Designing a nanobody against a cupin domain-containing protein

The target, a cupin domain-containing protein from Burkholderiales: MPRSQVGMACALYVRDATDCFSDPFAVSFSSDDPWEKRMEHPLPDAPQRFVISHDAETDFKTGGLRDYSAYRDLGVAAATNGLVKAHVIRMIAPFRPELSVRHHHNVQFQWVYCLKGWFETDFEGIGRQRLVAGSCWVQPPGIRHTVVGWSDDCELLEILMPAEHETINDR

The starting nanobody, numbered sequentially along its chain: EVQLVESGGGLVQAGESLRLSCAASGSFSNILATGWYRQPPGKQREGVAAIVSSGKIYYAESVKGRFAISKANAKNTVYLQMNSLRPEDTAVYYCKVFQGNDAYWGQGTQVTVSS

Here is the predicted structure of the unmutated complex.
């Protein structure tokens, strides 16, 4: 009785002209394996370096165009040669609607984890979403969004790939 | 370490003005922002106004045009001038300083606006 079941344990059929009872697992290590497709993305040539970032050793700094937040760099961009950027964002001024401009980012990956308080953003096609402490989201590449509020103690961890990217204002 | 003491709260009628003061003491370095926050009865604390290290001033929409934040650096004091007060401005008002990686709060001053 053939084991013709197509499951994770066994793929028993191969398009072959020679033998219907051939072991189909013999050919399952092709470069089309989903796990190997992840390895097709380029990594920086230079070796990555060990870094540790302690809260007491790095300072928040105010950003250029957006003075209502401060950023604490975690050393990840330098250690990964620009592959990944990670920083803590602290909101240091009250929210006001005119500060919020609909925009999107030219990134491959963006992940936000709420460390303290809450942070709220309207995502095009999804609506308003609120992060509370302990919650996170992934922002798909190019998703348009508008910040709509934050708490008085809001702190976020943000991780981006690549470290250098553009923020593009929308209407 | 920074210590903050608010003063100037009280009971006033709608339409009147109050001026809050926040006296700061201690060691000052790397001040990122100084601001005022308030907690209305039964509600979450909310931002009112802030001066960030660049000197730029931010106001919550609900107070813009009525409140004015200012600093007297020689006195290490931050002020909140509150004009045209409304009953919904009733809250405990807190001073907050962001310095380095720390945030310091005052103990608050009560403002009550009666109709």
């Amino acid at each position: 009785m053939p084991r013709s079941q197509v499951g994770m344990a066994c793929a028993l059929y191969v398009r072959d002209a020679t033998d219907c009872f051939s072991d189909p697992f013999a050919v399952s290590f092709s470069s089309d394996d989903p796990w190997e497709k992840r390895m097709e993305h380029p990594l920086p040539d230079a070796p990555q370096r060990f870094v540790i970032s302690h809260d007491a050793e790095t300072d928040f700094k105010t950003g250029g165009l957006r003075d209502y937040s401060a950023y604490r760099d975690l050393g990840v961009a330098a250690a990964t040669n620009g592959l990944v950027k990670a920083h803590v964002i602290r909101m240091i001024a009250p929210f006001r609607p005119e500060l919020s401009v609909r925009h999107h980012h030219n990134v491959q990956f963006q992940w936000v984890y709420c460390l303290k308080g809450w942070f709220e953003t309207d995502f095009e096609g999804i609506g308003r979403q609120r992060l509370v402490a302990g919650s996170c989201w992934v922002q798909p590449p190019g998703i348009r969004h508008t910040v709509v509020g934050w708490s008085d103690d809001c702190e976020l961890l943000e991780i981006l790939m690549p470290a250098e990217h553009e923020t593009i204002n929308d209407r | 370490e920074v210590q903050l003491v608010e003063s100037g709260g009280g009971l006033v009628q709608a339409g009147e003005s109050l001026r809050l003061s926040c006296a700061a003491s201690g060691s000052f370095s790397n001040i990122l922002a100084t601001g005022w926050y308030r907690q209305p009865p039964g509600k979450q604390r909310e931002g009112v106004a802030a001066i960030v290290s660049s000197g730029k001033i931010y106001y919550a929409e609900s107070v813009k045009g009525r409140f004015a934040i200012s600093k007297a650096n020689a006195k290490n004091t931050v002020y909140l001038q509150m004009n045209s007060l409304r009953p919904e401005d009733t809250a405990v008002y807190y001073c907050k300083v962001f310095q380095g990686n720390d945030a310091y709060w005052g103990q608050g001053t009560q403002v009550t606006v009666s109709s």

All structures and binding effects here are computed predictions, not measurements.

Step 1. What does K56Y do in CDR2, where the binder's Lys56 just grazes the target's Asp67? Prediction: The variant is inferior by the score. It cannot be placed reliably on the target, so the cause is uncertain, though trading a positive charge for a bulky ring may be unhelpful beside an aspartate.

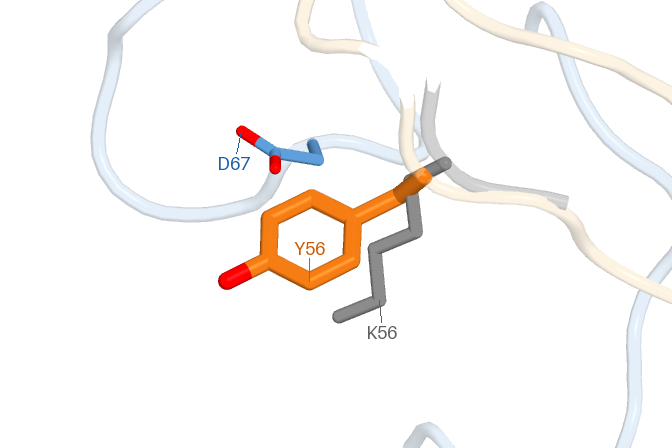
K56Y near the target's Asp67, with the old side chain gray, the new one orange and target residues blue. Throughout, dashed lines are the polar contacts of just the one model drawn; the text counts only contacts that most of the models share.

Step 2. How does V52I + S53A fare in CDR2, where Val52 rests against the target's Asp67 and Ile92, and Ser53 hydrogen-bonds to its Thr62? Prediction: The pair is predicted to be neutral and is not kept. Ile52 holds the same partners, while Ala53 lacks the hydroxyl for that bond. At the target's Asp67, a salt bridge from Lys56 appears and a hydrogen bond from Ser54 disappears, so gains and losses may cancel.

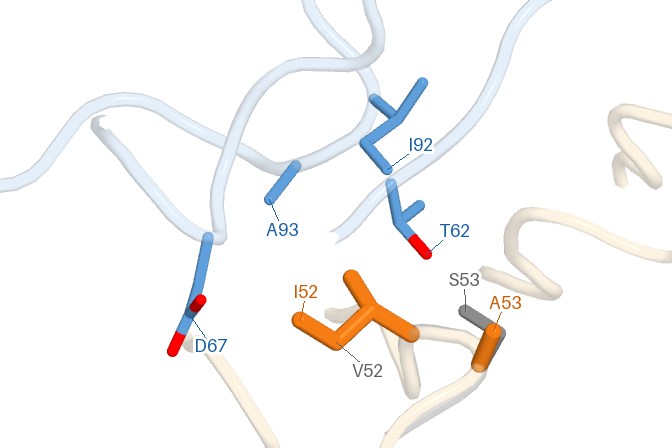
V52I + S53A with the target's Thr62, Asp67, Ile92 and Ala93.

Step 3. What happens with L32F, given that Leu32 in CDR1 lies against the target's Phe60 and Thr62? Prediction: This design is predicted to bind far worse. No dependable binding position emerges. Both side chains are hydrophobic, so the likely problem is shape: a rigid ring may not fit where leucine does.

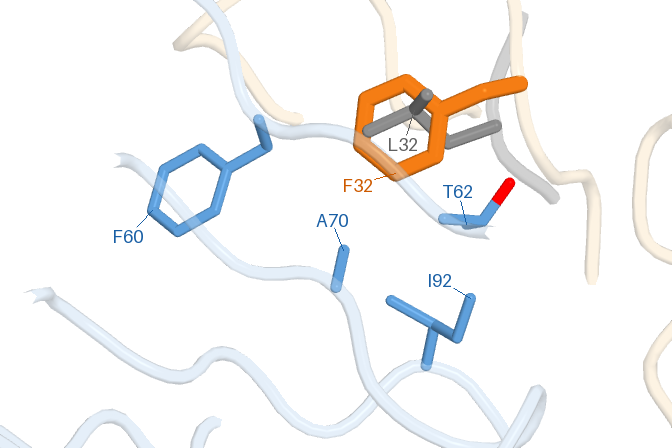
L32F with the target's Phe60, Thr62, Ala70 and Ile92.

Step 4. What about L32I + A33L + F98M? Leu32 meets the target's Phe60 and Thr62, Ala33 in CDR1 meets its Ile92, and Phe98 in CDR3 meets its Arg90 and Ile92. Prediction: The combination is predicted to be strongly deleterious. The modelled complex is uncertain. Reshaping three hydrophobic contacts at once may spoil a close fit, but no single substitution can be blamed.

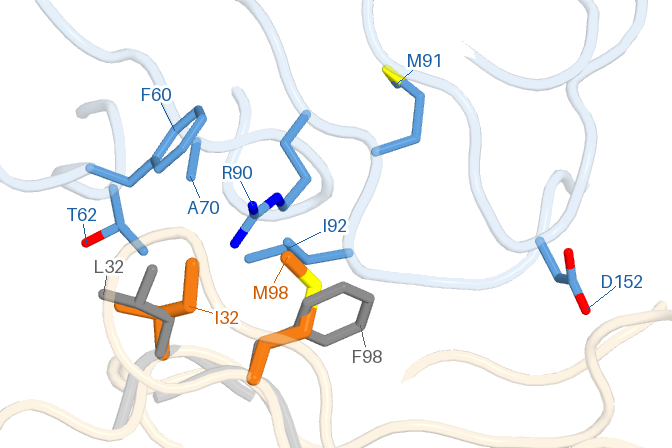
L32I and F98M laid onto the earlier design's pose, near the target's Phe60, Thr62, Arg90 and Ile92.

Step 5. How does N30F affect CDR1, where Asn30 only brushes the target's Asp59 and Phe60? Prediction: By the score, it is far inferior, and the starting design remains the running best. The variant has no trustworthy placement. A large nonpolar ring may be a poor neighbor for the target's charged Asp59.

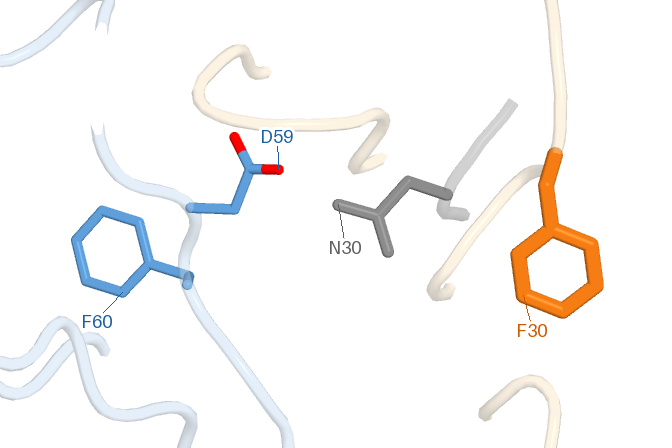
N30F laid onto the earlier design's pose, beside the target's Asp59 and Phe60.

Step 6. What comes of N101R + A103Q in CDR3? Asn101 hydrogen-bonds to the target's backbone at Asp55, Thr58 and Phe60, and its own backbone bonds to the target's Arg90. Ala103 has no lasting contact. Prediction: The pair is predicted to bind better and becomes the running best. Arg101 swaps the side-chain bonds for one to the backbone of the target's Ala56, and adds a backbone bond to Asp59. Gln103 reaches the target's Arg90. The longer side chains seem to make up for lost contacts from the binder's Arg45 and Lys96 to Asp152, though the credit cannot be divided.

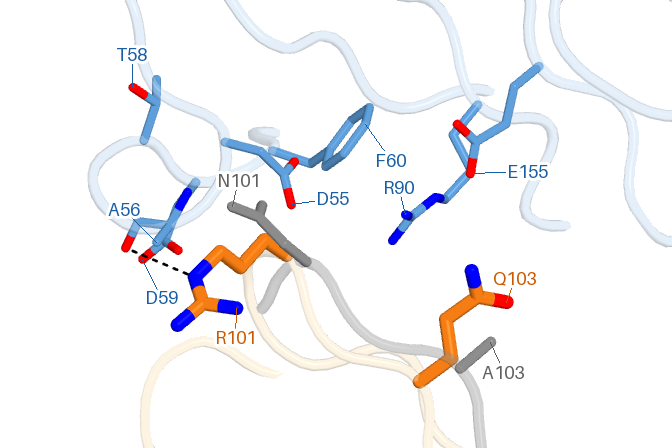
N101R + A103Q with the target's Asp55, Ala56, Thr58, Asp59, Phe60 and Arg90.

Step 7. What is the effect of F98Y, which adds a hydroxyl to the CDR3 ring lying against the target's Arg90 and Ile92? Prediction: It is predicted to be deleterious. Tyr98 keeps both partners, so the contacts do not explain the drop. Possibly the hydroxyl is partly buried without a hydrogen bond to compensate.

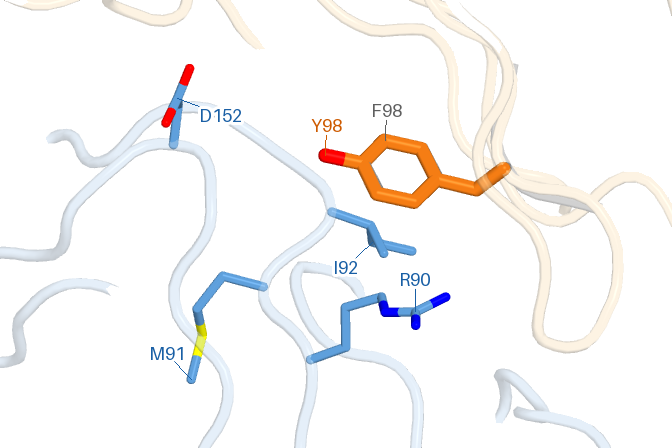
F98Y with the target's Arg90, Met91, Ile92 and Asp152.

Step 8. How does R101Y compare, replacing the arginine that touches the target's Ala56 and bonds to its backbone? Prediction: Tyrosine is superior by the score and is carried forward. Tyr101 hydrogen-bonds to the target's Asp55 and nestles against Asp55, Ala56, Phe60 and Arg72, keeping its backbone bonds to Asp59 and Arg90. The binder's Gly100 also gains a backbone-to-backbone bond with Phe60. A broad ring with a polar tip seems to suit this mix of aromatic and charged neighbors.

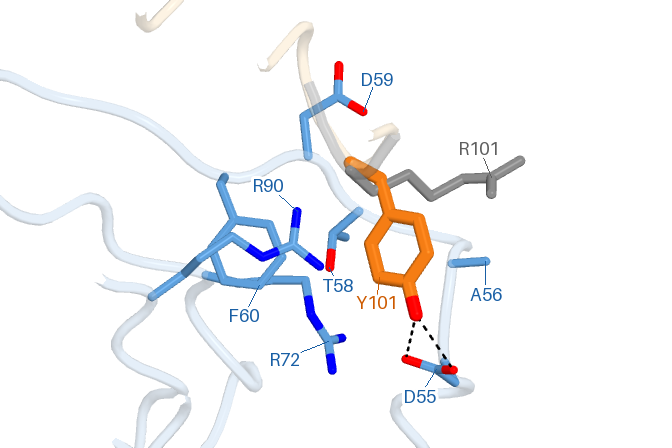
R101Y with the target's Asp55, Ala56, Asp59, Phe60, Arg72 and Arg90.

Step 9. What follows from G100R + Y101R + D102E in CDR3? Gly100 bonds to the backbone of the target's Phe60, Tyr101 sits among its Asp55, Ala56, Phe60 and Arg72, and Asp102 skims its Arg90. Prediction: Predicted binding is much worse. Arg100 touches the target's Asp59 but loses the backbone bond, and Glu102 finds no steady partner. Arg101 forms a salt bridge with Asp55 yet gives up Phe60 and Arg72. Charge pairing apparently cannot replace the loop's earlier fit.

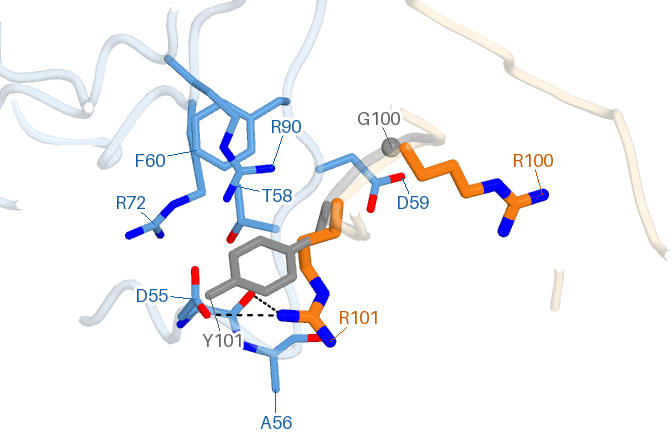
G100R and Y101R with the target's Asp55, Ala56, Asp59, Phe60 and Arg72.

Step 10. Where does F28L + K56N + Y59P lead? Phe28 in CDR1 makes no steady contact. In CDR2, Lys56 grazes the target's Asp67, and Tyr59 lightly touches its Pro94, Phe95 and Arg96. Prediction: The trio is predicted to be beneficial and gives the new running best. Leu28 stays clear of the target, while Asn56 hydrogen-bonds to Asp67, and Pro59 leans on Arg96 and bonds to it through the backbone. The binder's Tyr58 also gains a hydrogen bond to Asp67, and its Ala60 meets Pro94. Smaller side chains may let CDR2 settle closer, although no substitution is tested alone.

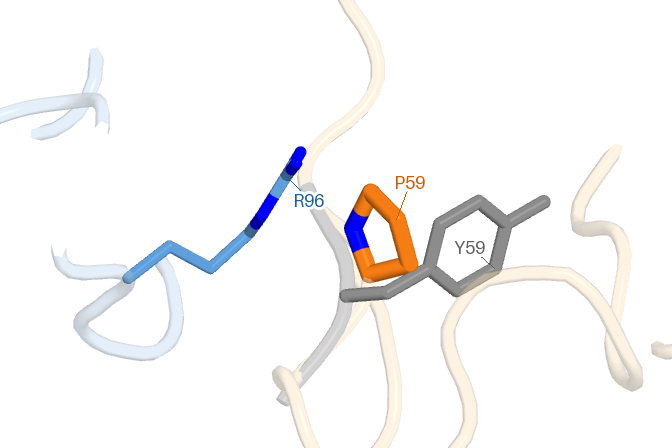
Y59P beside the target's Arg96.

Step 11. What does V52L + Y58F + G100S do? Val52 contacts the target's Asp67 and Ile92. Tyr58 hydrogen-bonds to Asp67 and rests on the target's Tyr68, Ala93 and Leu99, and Gly100 bonds to its Phe60. Prediction: The result is far inferior by the score. Leu52 keeps its partners and Ser100 keeps the backbone bond, but Phe58 has no hydroxyl for Asp67. Hydrogen bonds from the binder's Ser54 to Asp67 and Asn30 to Asp59 also vanish. These polar losses plausibly contribute to the decline.

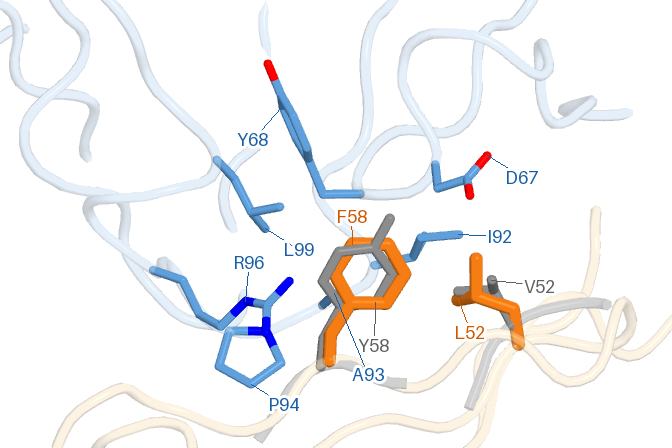
V52L + Y58F with the target's Asp67, Tyr68, Ile92, Ala93 and Leu99.

Step 12. How does CDR3 respond to F98R + G100R, which replaces Phe98 against the target's Arg90 and Ile92, and Gly100 at its Phe60? Prediction: The pair is predicted to bind far worse. The nanobody cannot be docked with confidence. Arg98 would bring a positive charge near the target's Arg90, and Arg100 may crowd or stiffen the loop.

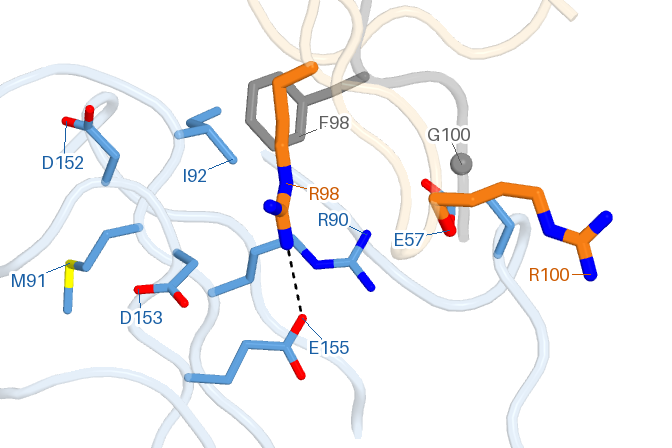
F98R + G100R with target residues including Arg90, Ile92, Asp152 and Glu155.

Step 13. What about V52T + Y58R + G100S, again altering Val52 at the target's Ile92, Tyr58 at its Asp67, Tyr68, Ala93 and Leu99, and Gly100 at its Phe60? Prediction: These substitutions are predicted to be highly deleterious together. No reliable complex results. Threonine and arginine may be too polar for these largely hydrophobic contacts, but G100S, shared with step 11, could also be responsible.

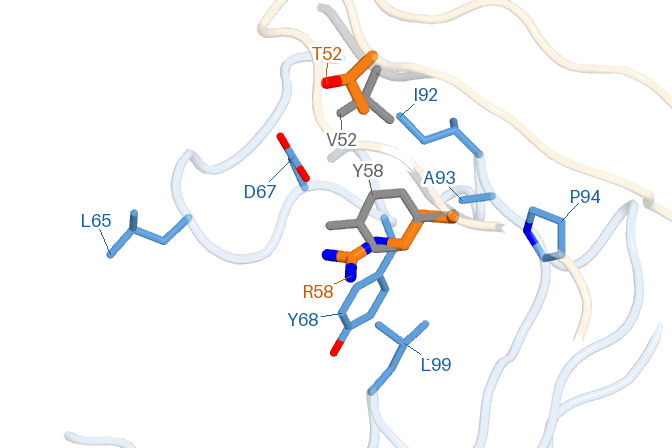
V52T and Y58R laid onto the earlier design's pose, near the target's Asp67, Tyr68, Ile92, Ala93 and Leu99.

Step 14. How does Y101I fare, removing the ring that contacts the target's Asp55, Ala56, Phe60 and Arg72? Prediction: Isoleucine is predicted to bind worse. It retains only a touch on Asp55 and the backbone bond to Arg90, and the binder's Gly100 loses its bond to Phe60. Hydrophobicity alone seems insufficient without tyrosine's reach and hydroxyl.

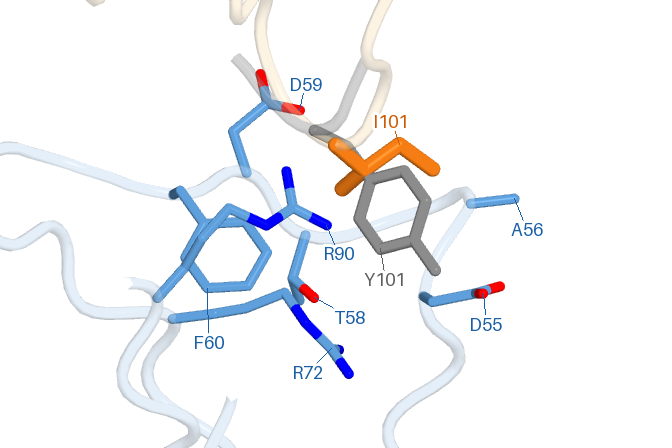
Y101I with the target's Asp55, Ala56, Asp59, Phe60, Arg72 and Arg90.

Step 15. What happens with N30H + P59Y, when Asn30 hydrogen-bonds to the target's Asp59 and Pro59 lies against its Arg96? Prediction: The score rates this variant far inferior. His30 has no stable contact, and Tyr59 keeps only the backbone bond to Arg96. The binder's Gly100 and Tyr101 also lose backbone bonds to Phe60 and Asp59, suggesting that the disturbance spreads to CDR3.

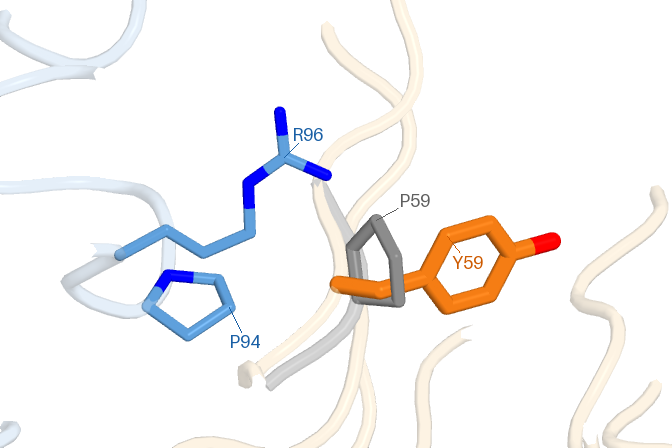
P59Y with the target's Pro94 and Arg96.

The overall best design comes from step 10 and carries F28L + K56N + Y59P + N101Y + A103Q. It is predicted to bind far better than the start, with a confidently modelled interface.

Final sequence: EVQLVESGGGLVQAGESLRLSCAASGSLSNILATGWYRQPPGKQREGVAAIVSSGNIYPAESVKGRFAISKANAKNTVYLQMNSLRPEDTAVYYCKVFQGYDQYWGQGTQVTVSS

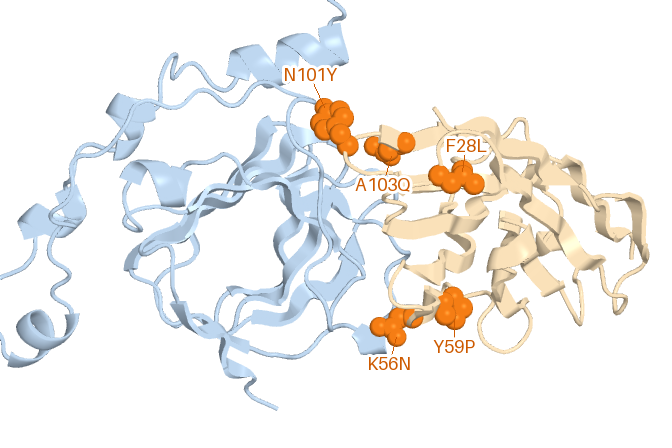
The final complex, with the target pale blue, the binder pale orange and the side chains that differ from the start as orange spheres.

For this target, the predictions favor tyrosine at binder position 101, offering a ring to the target's Phe60 and Arg72 and a hydrogen bond to its Asp55. They favor leucine at 32 against the target's Phe60 and Thr62, and phenylalanine at 98 against its Arg90 and Ile92. Small, neutral asparagine at 30 suits the target's Asp59.

With less certainty, because these positions change only in groups, the predictions favor glycine at 100, glutamine at 103 and compact hydrophobic residues at 33 and 52 around the target's Ile92. The same holds for Asn56 and Tyr58 bonding to the target's Asp67, and Pro59 against its Arg96. They argue against aromatic rings at 30, 32 and 56, an added hydroxyl at 98, and combinations that put arginine at 58, 98 or 100.